Engineer: A helical tryptophan, with two arginines at the same site, marks our target surface on a phosphoserine phosphatase from Actinomycetes.

The target sequence is: MPAPVIIYDLDGVITTRDTFTVFTAGQLCRRPLRLIPTVPVTVRRFFSRDEEYRRTSGLFIAGIALRGVDDRTFGRRVTDYGRRVGGSRAWIRSGTVDRIRRQKEQGATIVIATATERRLAAALLETAGVPYDLLSATEFTESPTGMQVADHRLGERKAESLRELGVDLAHAEFVTDSFTDLPTAREAGSVVLIGASVRTRRQFDNRGVRYSMEP

The starting minibinder, 66 residues long, is: MSPDERELLELYEEIIRRAADDIDAAAALVDLLKGLADFVKTGGDLADLVADSRRVVEEYRRRAAQ

Folding the sequences together gives this model.
């Protein structure tokens, strides 16, 4: 009998907030004049229910924040940031971390699937003491203008990247808080919601996705 | 400039000054911007925006004092 496979989203499930959005906001404040061109996009992004617009506008803002940043500097900043988040009681859902630890001790394979950048996520998870077997995370790469996204593992791409890693979604439990994860949730053997809003629960209900809830 | 507008700008300035090096200040900035976006969308009351913004910054200050 194969070991049970449990897939956890990071933001909102292991953490209390979106980690990369907050990282990006901080990076913009290193050169505050960069905030000016992001304001109209940020306002429109917050109002938009179009997932593709939210994705592309978020990447646009990140691109402005990371303009002129090389990979060495970026890696240092995201690793340091991840450690700060992972060590923060306010940012880490201890109930989720305890759940993961128990499952791992019971022989489960733990997979983390996140739209957050890989080095940030790894530093965060290791500092928070989260045991995991696989990490699927967004990848950034250096370009002549600064850091830019190379593989944004969100939405359908999150599900696709898990399949590429050999994860059998149909027989896995998927733990999430976000309707953006619907493509993974539809394919998963079972769905658990941690930290999901009433609105998110209604969105999954409206799409016929069955789930259980955990605190 | 009204007293409410002055206070709002002062709250933003404090947070922006700290956000590059302080993860909780950066989180507060995101919360301030969400409140501003809601205010712009709904045409709400400036006094309510300022009160909500003050709560965000006061929570940040409490965490920073620990």
């Amino acid at each position: 009998m194969p070991a049970p496979v449990i897939i956890y989203d990071l933001d909102g499930v292991i953490t209390t907030r979106d980690t990369f959005t907050v990282f990006t906001a901080g990076q913009l404040c290193r050169r505050p004049l960069r905030l000016i061109p992001t304001v109209p996009v940020t306002v429109r992004r917050f109002f938009s229910r179009d997932e593709e617009y939210r994705r592309t506008s978020g990447l646009f803002i990140a691109g402005i924040a990371l303009r002129g940043v090389d990979d060495r500097t970026f890696g240092r900043r995201v690793t340091d940031y991840g450690r700060r988040v992972g060590g923060s009681r306010a940012w880490i859902r201890s109930g989720t971390v305890d759940r993961i630890r128990r499952q791992k001790e019971q022989g489960a394979t733990i997979v983390i699937a996140t739209a957050t950048e890989r080095r940030l996520a790894a530093a965060l998870l290791e500092t928070a003491g989260v045991p995991y077997d696989l990490l699927s995370a967004t990848e950034f790469t250096e370009s002549p203008t600064g850091m830019q996204v190379a593989d944004h593992r969100l939405g359908e791409r999150k599900a696709e990247s898990l399949r590429e890693l050999g994860v059998d979604l149909a027989h896995a439990e998927f733990v999430t808080d976000s309707f953006t994860d619907l493509p993974t949730a539809r394919e998963a053997g079972s769905v658990v919601l941690i930290g999901a809003s009433v609105r998110t629960r209604r969105q999954f209900d409206n799409r016929g996705v069955r789930y259980s809830m955990e605190p | 400039m009204s007293p409410d507008e002055r206070e709002l700008l002062e709250l933003y300035e404090e947070i922006i000054r700290r956000a590059a090096d302080d993860i909780d200040a950066a989180a507060a900035l995101v919360d301030l911007l969400k409140g501003l976006a809601d205010f712009v969308k709904t045409g709400g009351d400036l006094a309510d925006l300022v009160a909500d913004s003050r709560r965000v910054v006061e929570e940040y200050r409490r965490r920073a004092a620990q």

Analyst: That tryptophan is the target's W91, and the arginines are R17 and R84. Every structure and binding outcome here is a computed prediction, with nothing measured.

Engineer: The first candidate is A19Y. The binder's A19, in its first helix, rests against target C29. Would tyrosine strengthen the grip?

Analyst: No, the predicted grip is far weaker. The binder no longer finds a reliable pose, probably because there is no room for an aromatic ring so near the target's helix. The starting design remains the current lead.

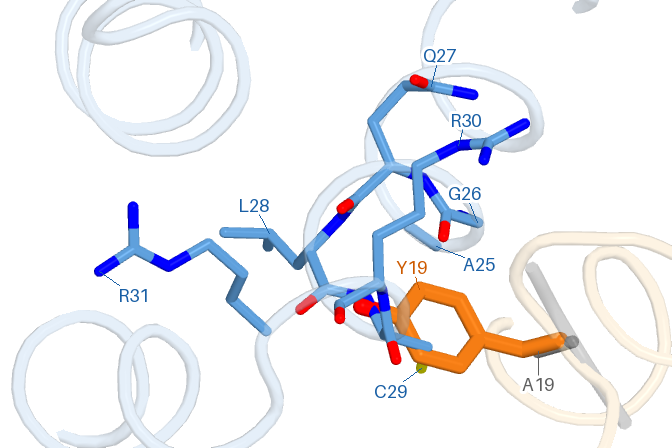
A19Y is laid onto the earlier pose, with the old side chain gray, the new one orange, and target residues including G26, C29 and R30 blue. Each close-up shows one of several predicted models, with close polar atoms joined by dashes; only those that persist from model to model count as bonds in the text.

Engineer: In the binder's second helix, A27 touches target R17, V22 and W91, and has a backbone hydrogen bond to R17. What does A27K do to complex formation?

Analyst: It is predicted to be strongly disfavoured, and no convincing pose emerges. A long, positive lysine likely crowds this spot and may also repel R17.

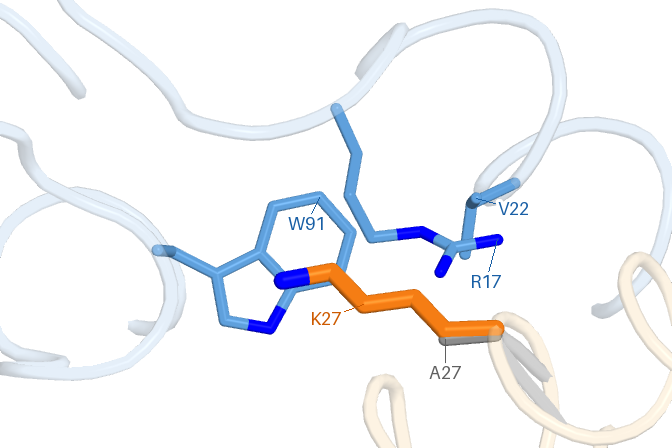
A27K is laid onto the earlier pose beside target R17, V22 and W91.

Engineer: Binder I23 nestles among target Y81, R84, V85 and W91. If I dropped I23E from the panel, would I miss a better binder?

Analyst: No, it is expected to bind about the same. Glutamate keeps those neighbours and adds a salt bridge to R84, which may just offset the cost of putting a charge among nonpolar groups. Isoleucine stays.

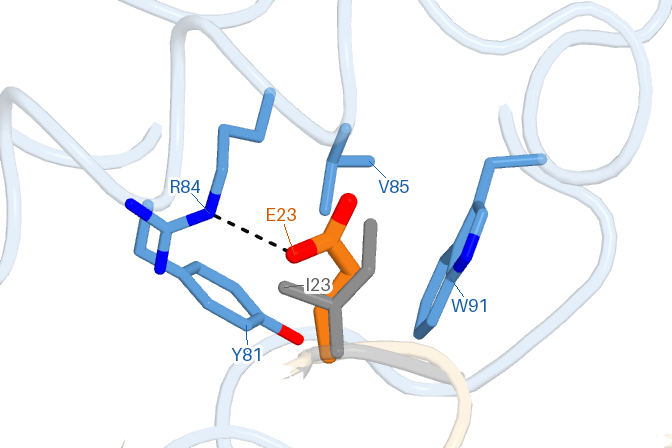
I23E is shown with target Y81, R84, V85 and W91.

Engineer: Next door, binder D24 hydrogen-bonds to target W91. Does D24L reduce affinity?

Analyst: Yes, predicted affinity falls sharply, and the binder's placement becomes uncertain. Leucine's side chain cannot accept a hydrogen bond from the tryptophan ring, so that bond may help position the binder.

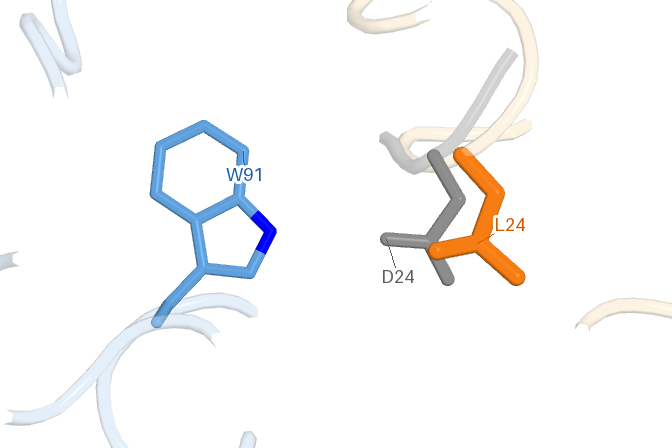
D24L is shown beside target W91.

Engineer: Binder D38 only grazes target F47. Is the D38E candidate a stronger binder than the current lead, or a weaker one?

Analyst: A stronger one, as modelled. E38 lies against F47, presumably because its extra methylene reaches the ring while the charge stays the same. D38E is carried forward.

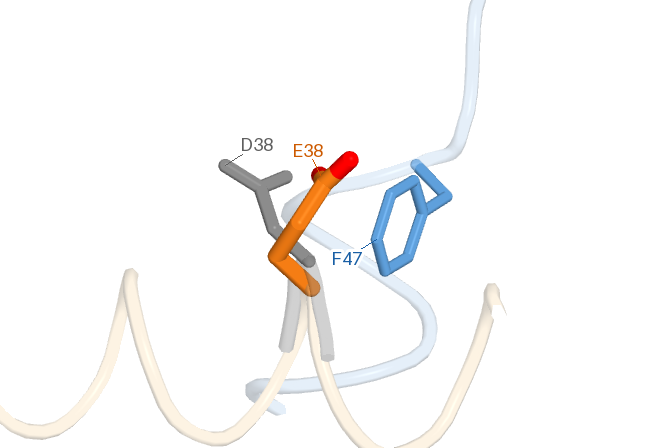
D38E is shown beside target F47.

Engineer: E13, in the binder's first helix, has no lasting contact with the target. Would E13A tighten the hold?

Analyst: Yes, it is predicted to strengthen binding. Alanine has no lasting contact either, so the contacts don't explain the gain. The current lead now carries E13A and D38E.

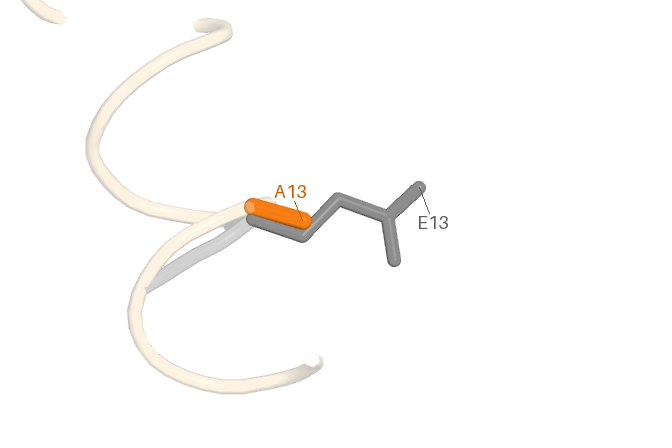
E13A is shown with no target residue near enough to draw.

Engineer: Binder D31 forms a salt bridge with target R17. Predict the effect of D31W on complex formation.

Analyst: It is computed to be disfavoured. Tryptophan finds no steady partner, and binder A27 loses its backbone hydrogen bond to R17. The binder's R63 also comes near that like-charged arginine, while its K34 is no longer close. The salt bridge probably keeps this region aligned, and D31 stays.

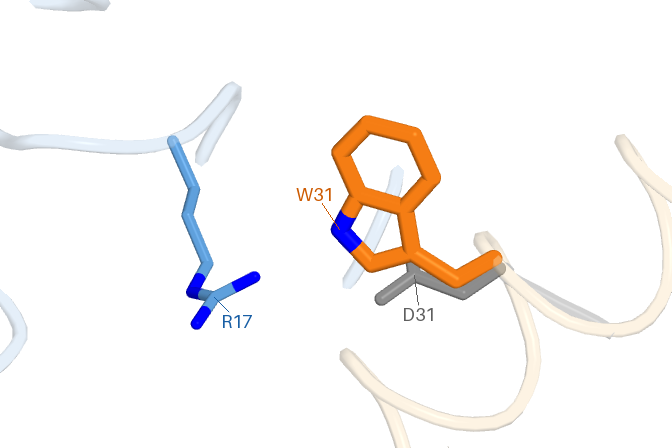
D31W is shown with target R17.

Engineer: A27V replaces the binder alanine that touches target R17, V22 and W91. Would leaving it out mean missing a better binder?

Analyst: No, predicted binding declines. Valine touches the same residues, but the backbone hydrogen bond to R17 goes. Binder D24 also loses its bond to W91, and binder I23 leaves target V85. Taken with lysine, this suggests that added bulk here pushes the surfaces apart.

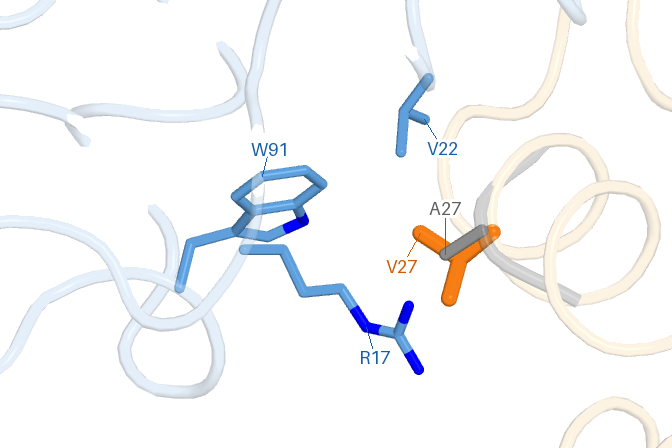
A27V is shown among target R17, V22 and W91.

Engineer: Binder K41 leans on target F47. Does K41F lower affinity?

Analyst: No, modelled affinity seems steady. Phenylalanine also meets F47, and lysine's hydrocarbon stem apparently serves as well as a ring. The substitution isn't kept.

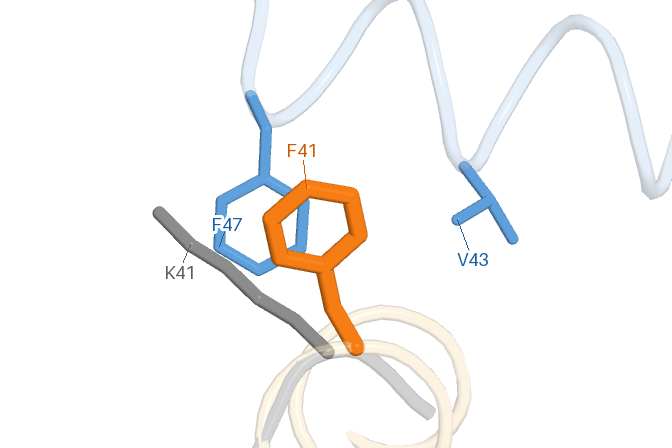
K41F is shown with target V43 and F47.

Engineer: Binder V30 sits against target T21 and V22. Which describes V30K, stronger than the current lead or weaker?

Analyst: Far weaker, by prediction, with no dependable pose. Lysine likely forces a long, charged side chain into a snug spot that suits a compact, nonpolar one.

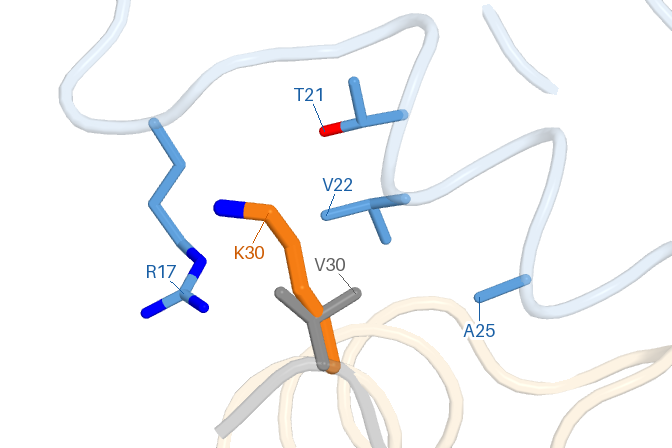
V30K is shown with target R17, T21, V22 and A25.

Engineer: Binder K34 lies along target F46, with its positive charge near target R17. Would K34W strengthen the grip?

Analyst: No, the computed grip weakens. Tryptophan removes the like charge but only brushes F46, although binder V40 picks up target F47. The flexible lysine may follow F46's surface better than a rigid ring can.

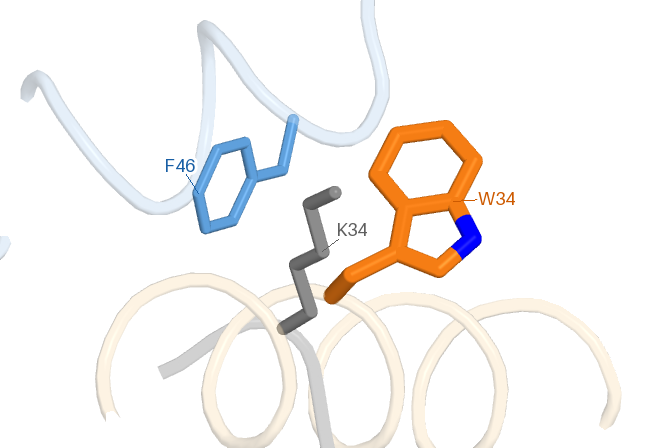
K34W is shown beside target F46.

Engineer: Back at binder A19, against target C29, what is the forecast for complex formation with A19L?

Analyst: It is predicted to be heavily disfavoured. As with tyrosine, the binder has no trustworthy placement, which points to size as the likely problem, whether the side chain is aromatic or not.

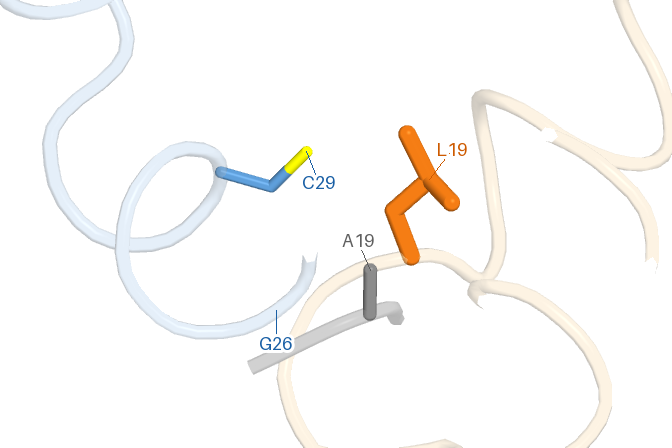
A19L is shown with target G26 and C29.

Engineer: A19G removes the methyl group from that same alanine touching target C29. If I skipped it, would I miss a better binder?

Analyst: Yes, keep it, because it is predicted to bind far better. Glycine only skims target G26 and C29, but binder A20 now meets C29, binder L29 reaches target L35, and binder V40 reaches target V43. A salt bridge between binder D21 and target R30 is lost. Removing the methyl probably lets the helices settle closer together. A19G joins the current lead.

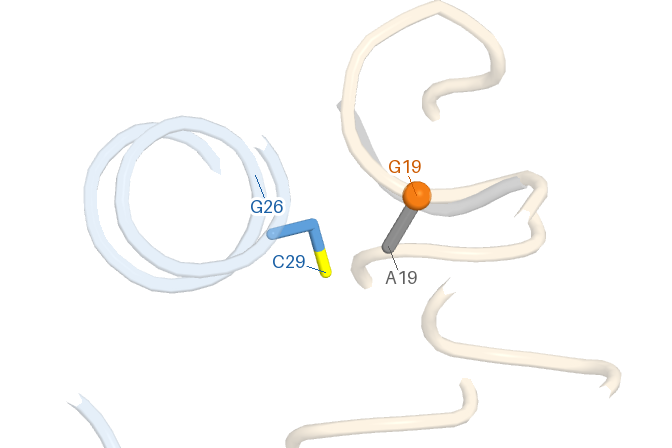
A19G is shown with target G26 and C29.

Engineer: Binder I23 still contacts target Y81, R84, V85 and W91. Does I23F cost any affinity?

Analyst: No, predicted affinity holds about level. The ring keeps those contacts and adds target S88, while binder A26 replaces binder L29 against target A25. Given the glutamate result too, this position seems tolerant. The current lead keeps isoleucine.

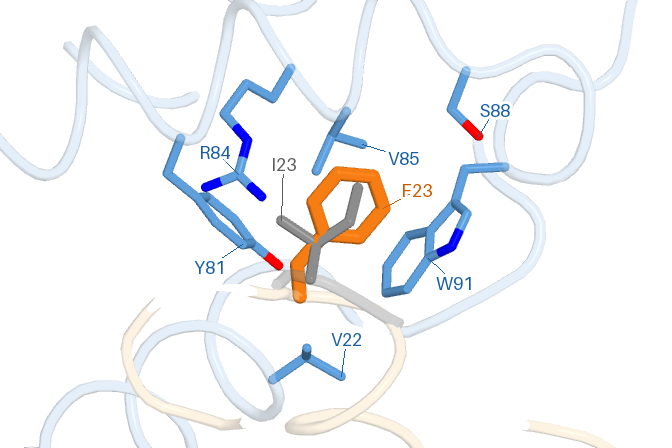
I23F is shown with target V22, Y81, R84, V85, S88 and W91.

Engineer: Binder G19 lightly touches target G26 and C29. Is the G19N candidate stronger or weaker than the current lead?

Analyst: Much weaker, as modelled. Asparagine makes no stable contact. Binder D21 regains its salt bridge to target R30, but the binder's A20, A27 and L29 lose the target's C29, W91 and L35, respectively. A polar side chain seems to obstruct the close approach too, so glycine stays.

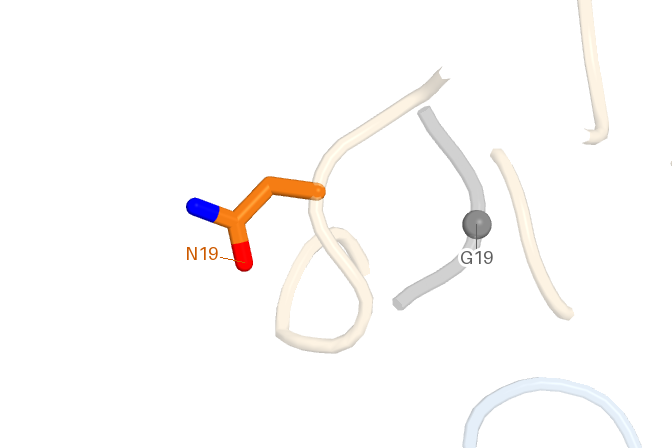
G19N is shown with the old binder laid onto the new pose and no target residue near enough to draw.

Engineer: V30P puts proline where the binder's valine meets target T21 and V22. Would it improve the grip?

Analyst: No, it is expected to weaken it greatly. Proline touches target A25 instead. The binder's L33 and A37 gain target T42 and F47, while its I16 and V40 lose target C29 and V43. Proline lacks the backbone hydrogen a helix needs, so it may distort the second helix and shift the interface.

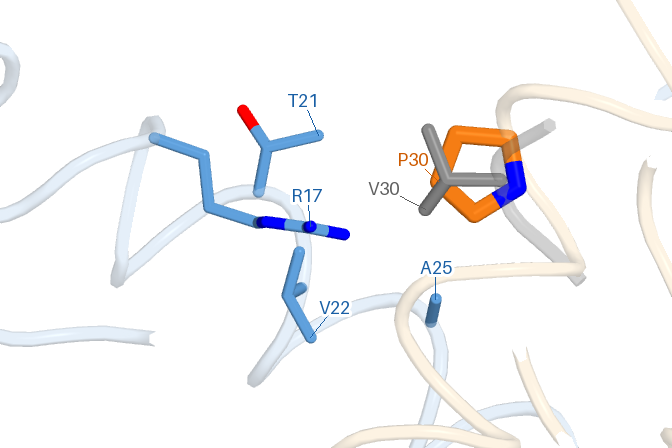
V30P is shown with target R17, T21, V22 and A25.

Engineer: Binder V40 rests on target V43. How should V40L affect complex formation?

Analyst: It is predicted to leave it essentially unaffected. Leucine keeps the V43 contact, and its extra carbon seems to add nothing useful. Valine stays.

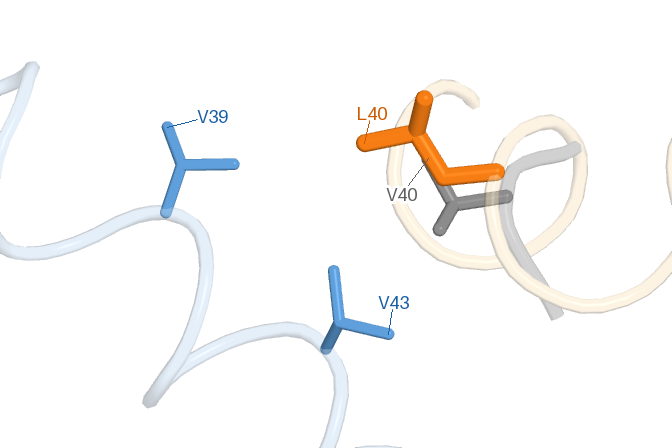
V40L is shown with target V39 and V43.

Engineer: Which design comes out best overall?

Analyst: The one carrying E13A, A19G and D38E. It is predicted to bind far better than the start, with a confidently modelled interface.

Its sequence is: MSPDERELLELYAEIIRRGADDIDAAAALVDLLKGLAEFVKTGGDLADLVADSRRVVEEYRRRAAQ

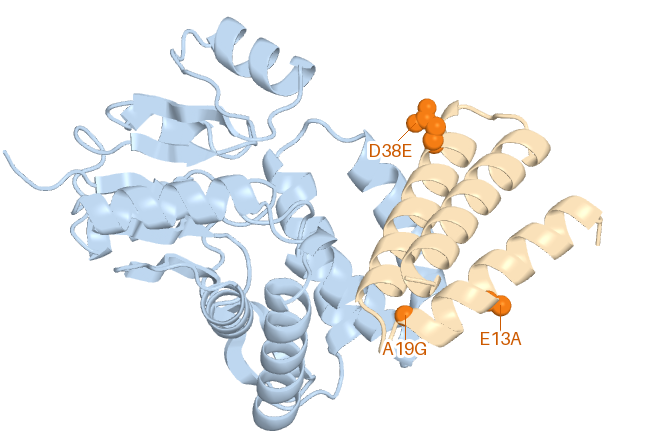
The final complex shows the target in pale blue and the binder in pale orange, with orange spheres marking the side chains that differ from the start.

Engineer: So what does this target want from a binder?

Analyst: The predictions favour a close fit between helices, held by a few polar contacts. On the binder, that means glycine at 19 facing target G26 and C29, alanine at 27 against target R17, V22 and W91, and a compact nonpolar valine at 30 on target T21 and V22. They also favour aspartates at binder positions 24 and 31, for the hydrogen bond to W91 and the salt bridge to R17.

At the target's F46 and F47, the long, flexible side chains of binder K34 and E38 are preferred. Binder positions 23, 40 and 41 touch the target but accept the substitutions tried, and alanine at 13 is favoured for reasons the contacts don't show. The predictions argue against added bulk at 19 or 27, lysine or proline at 30, and trading the charged side chains at 24, 31 or 34 for large hydrophobic ones.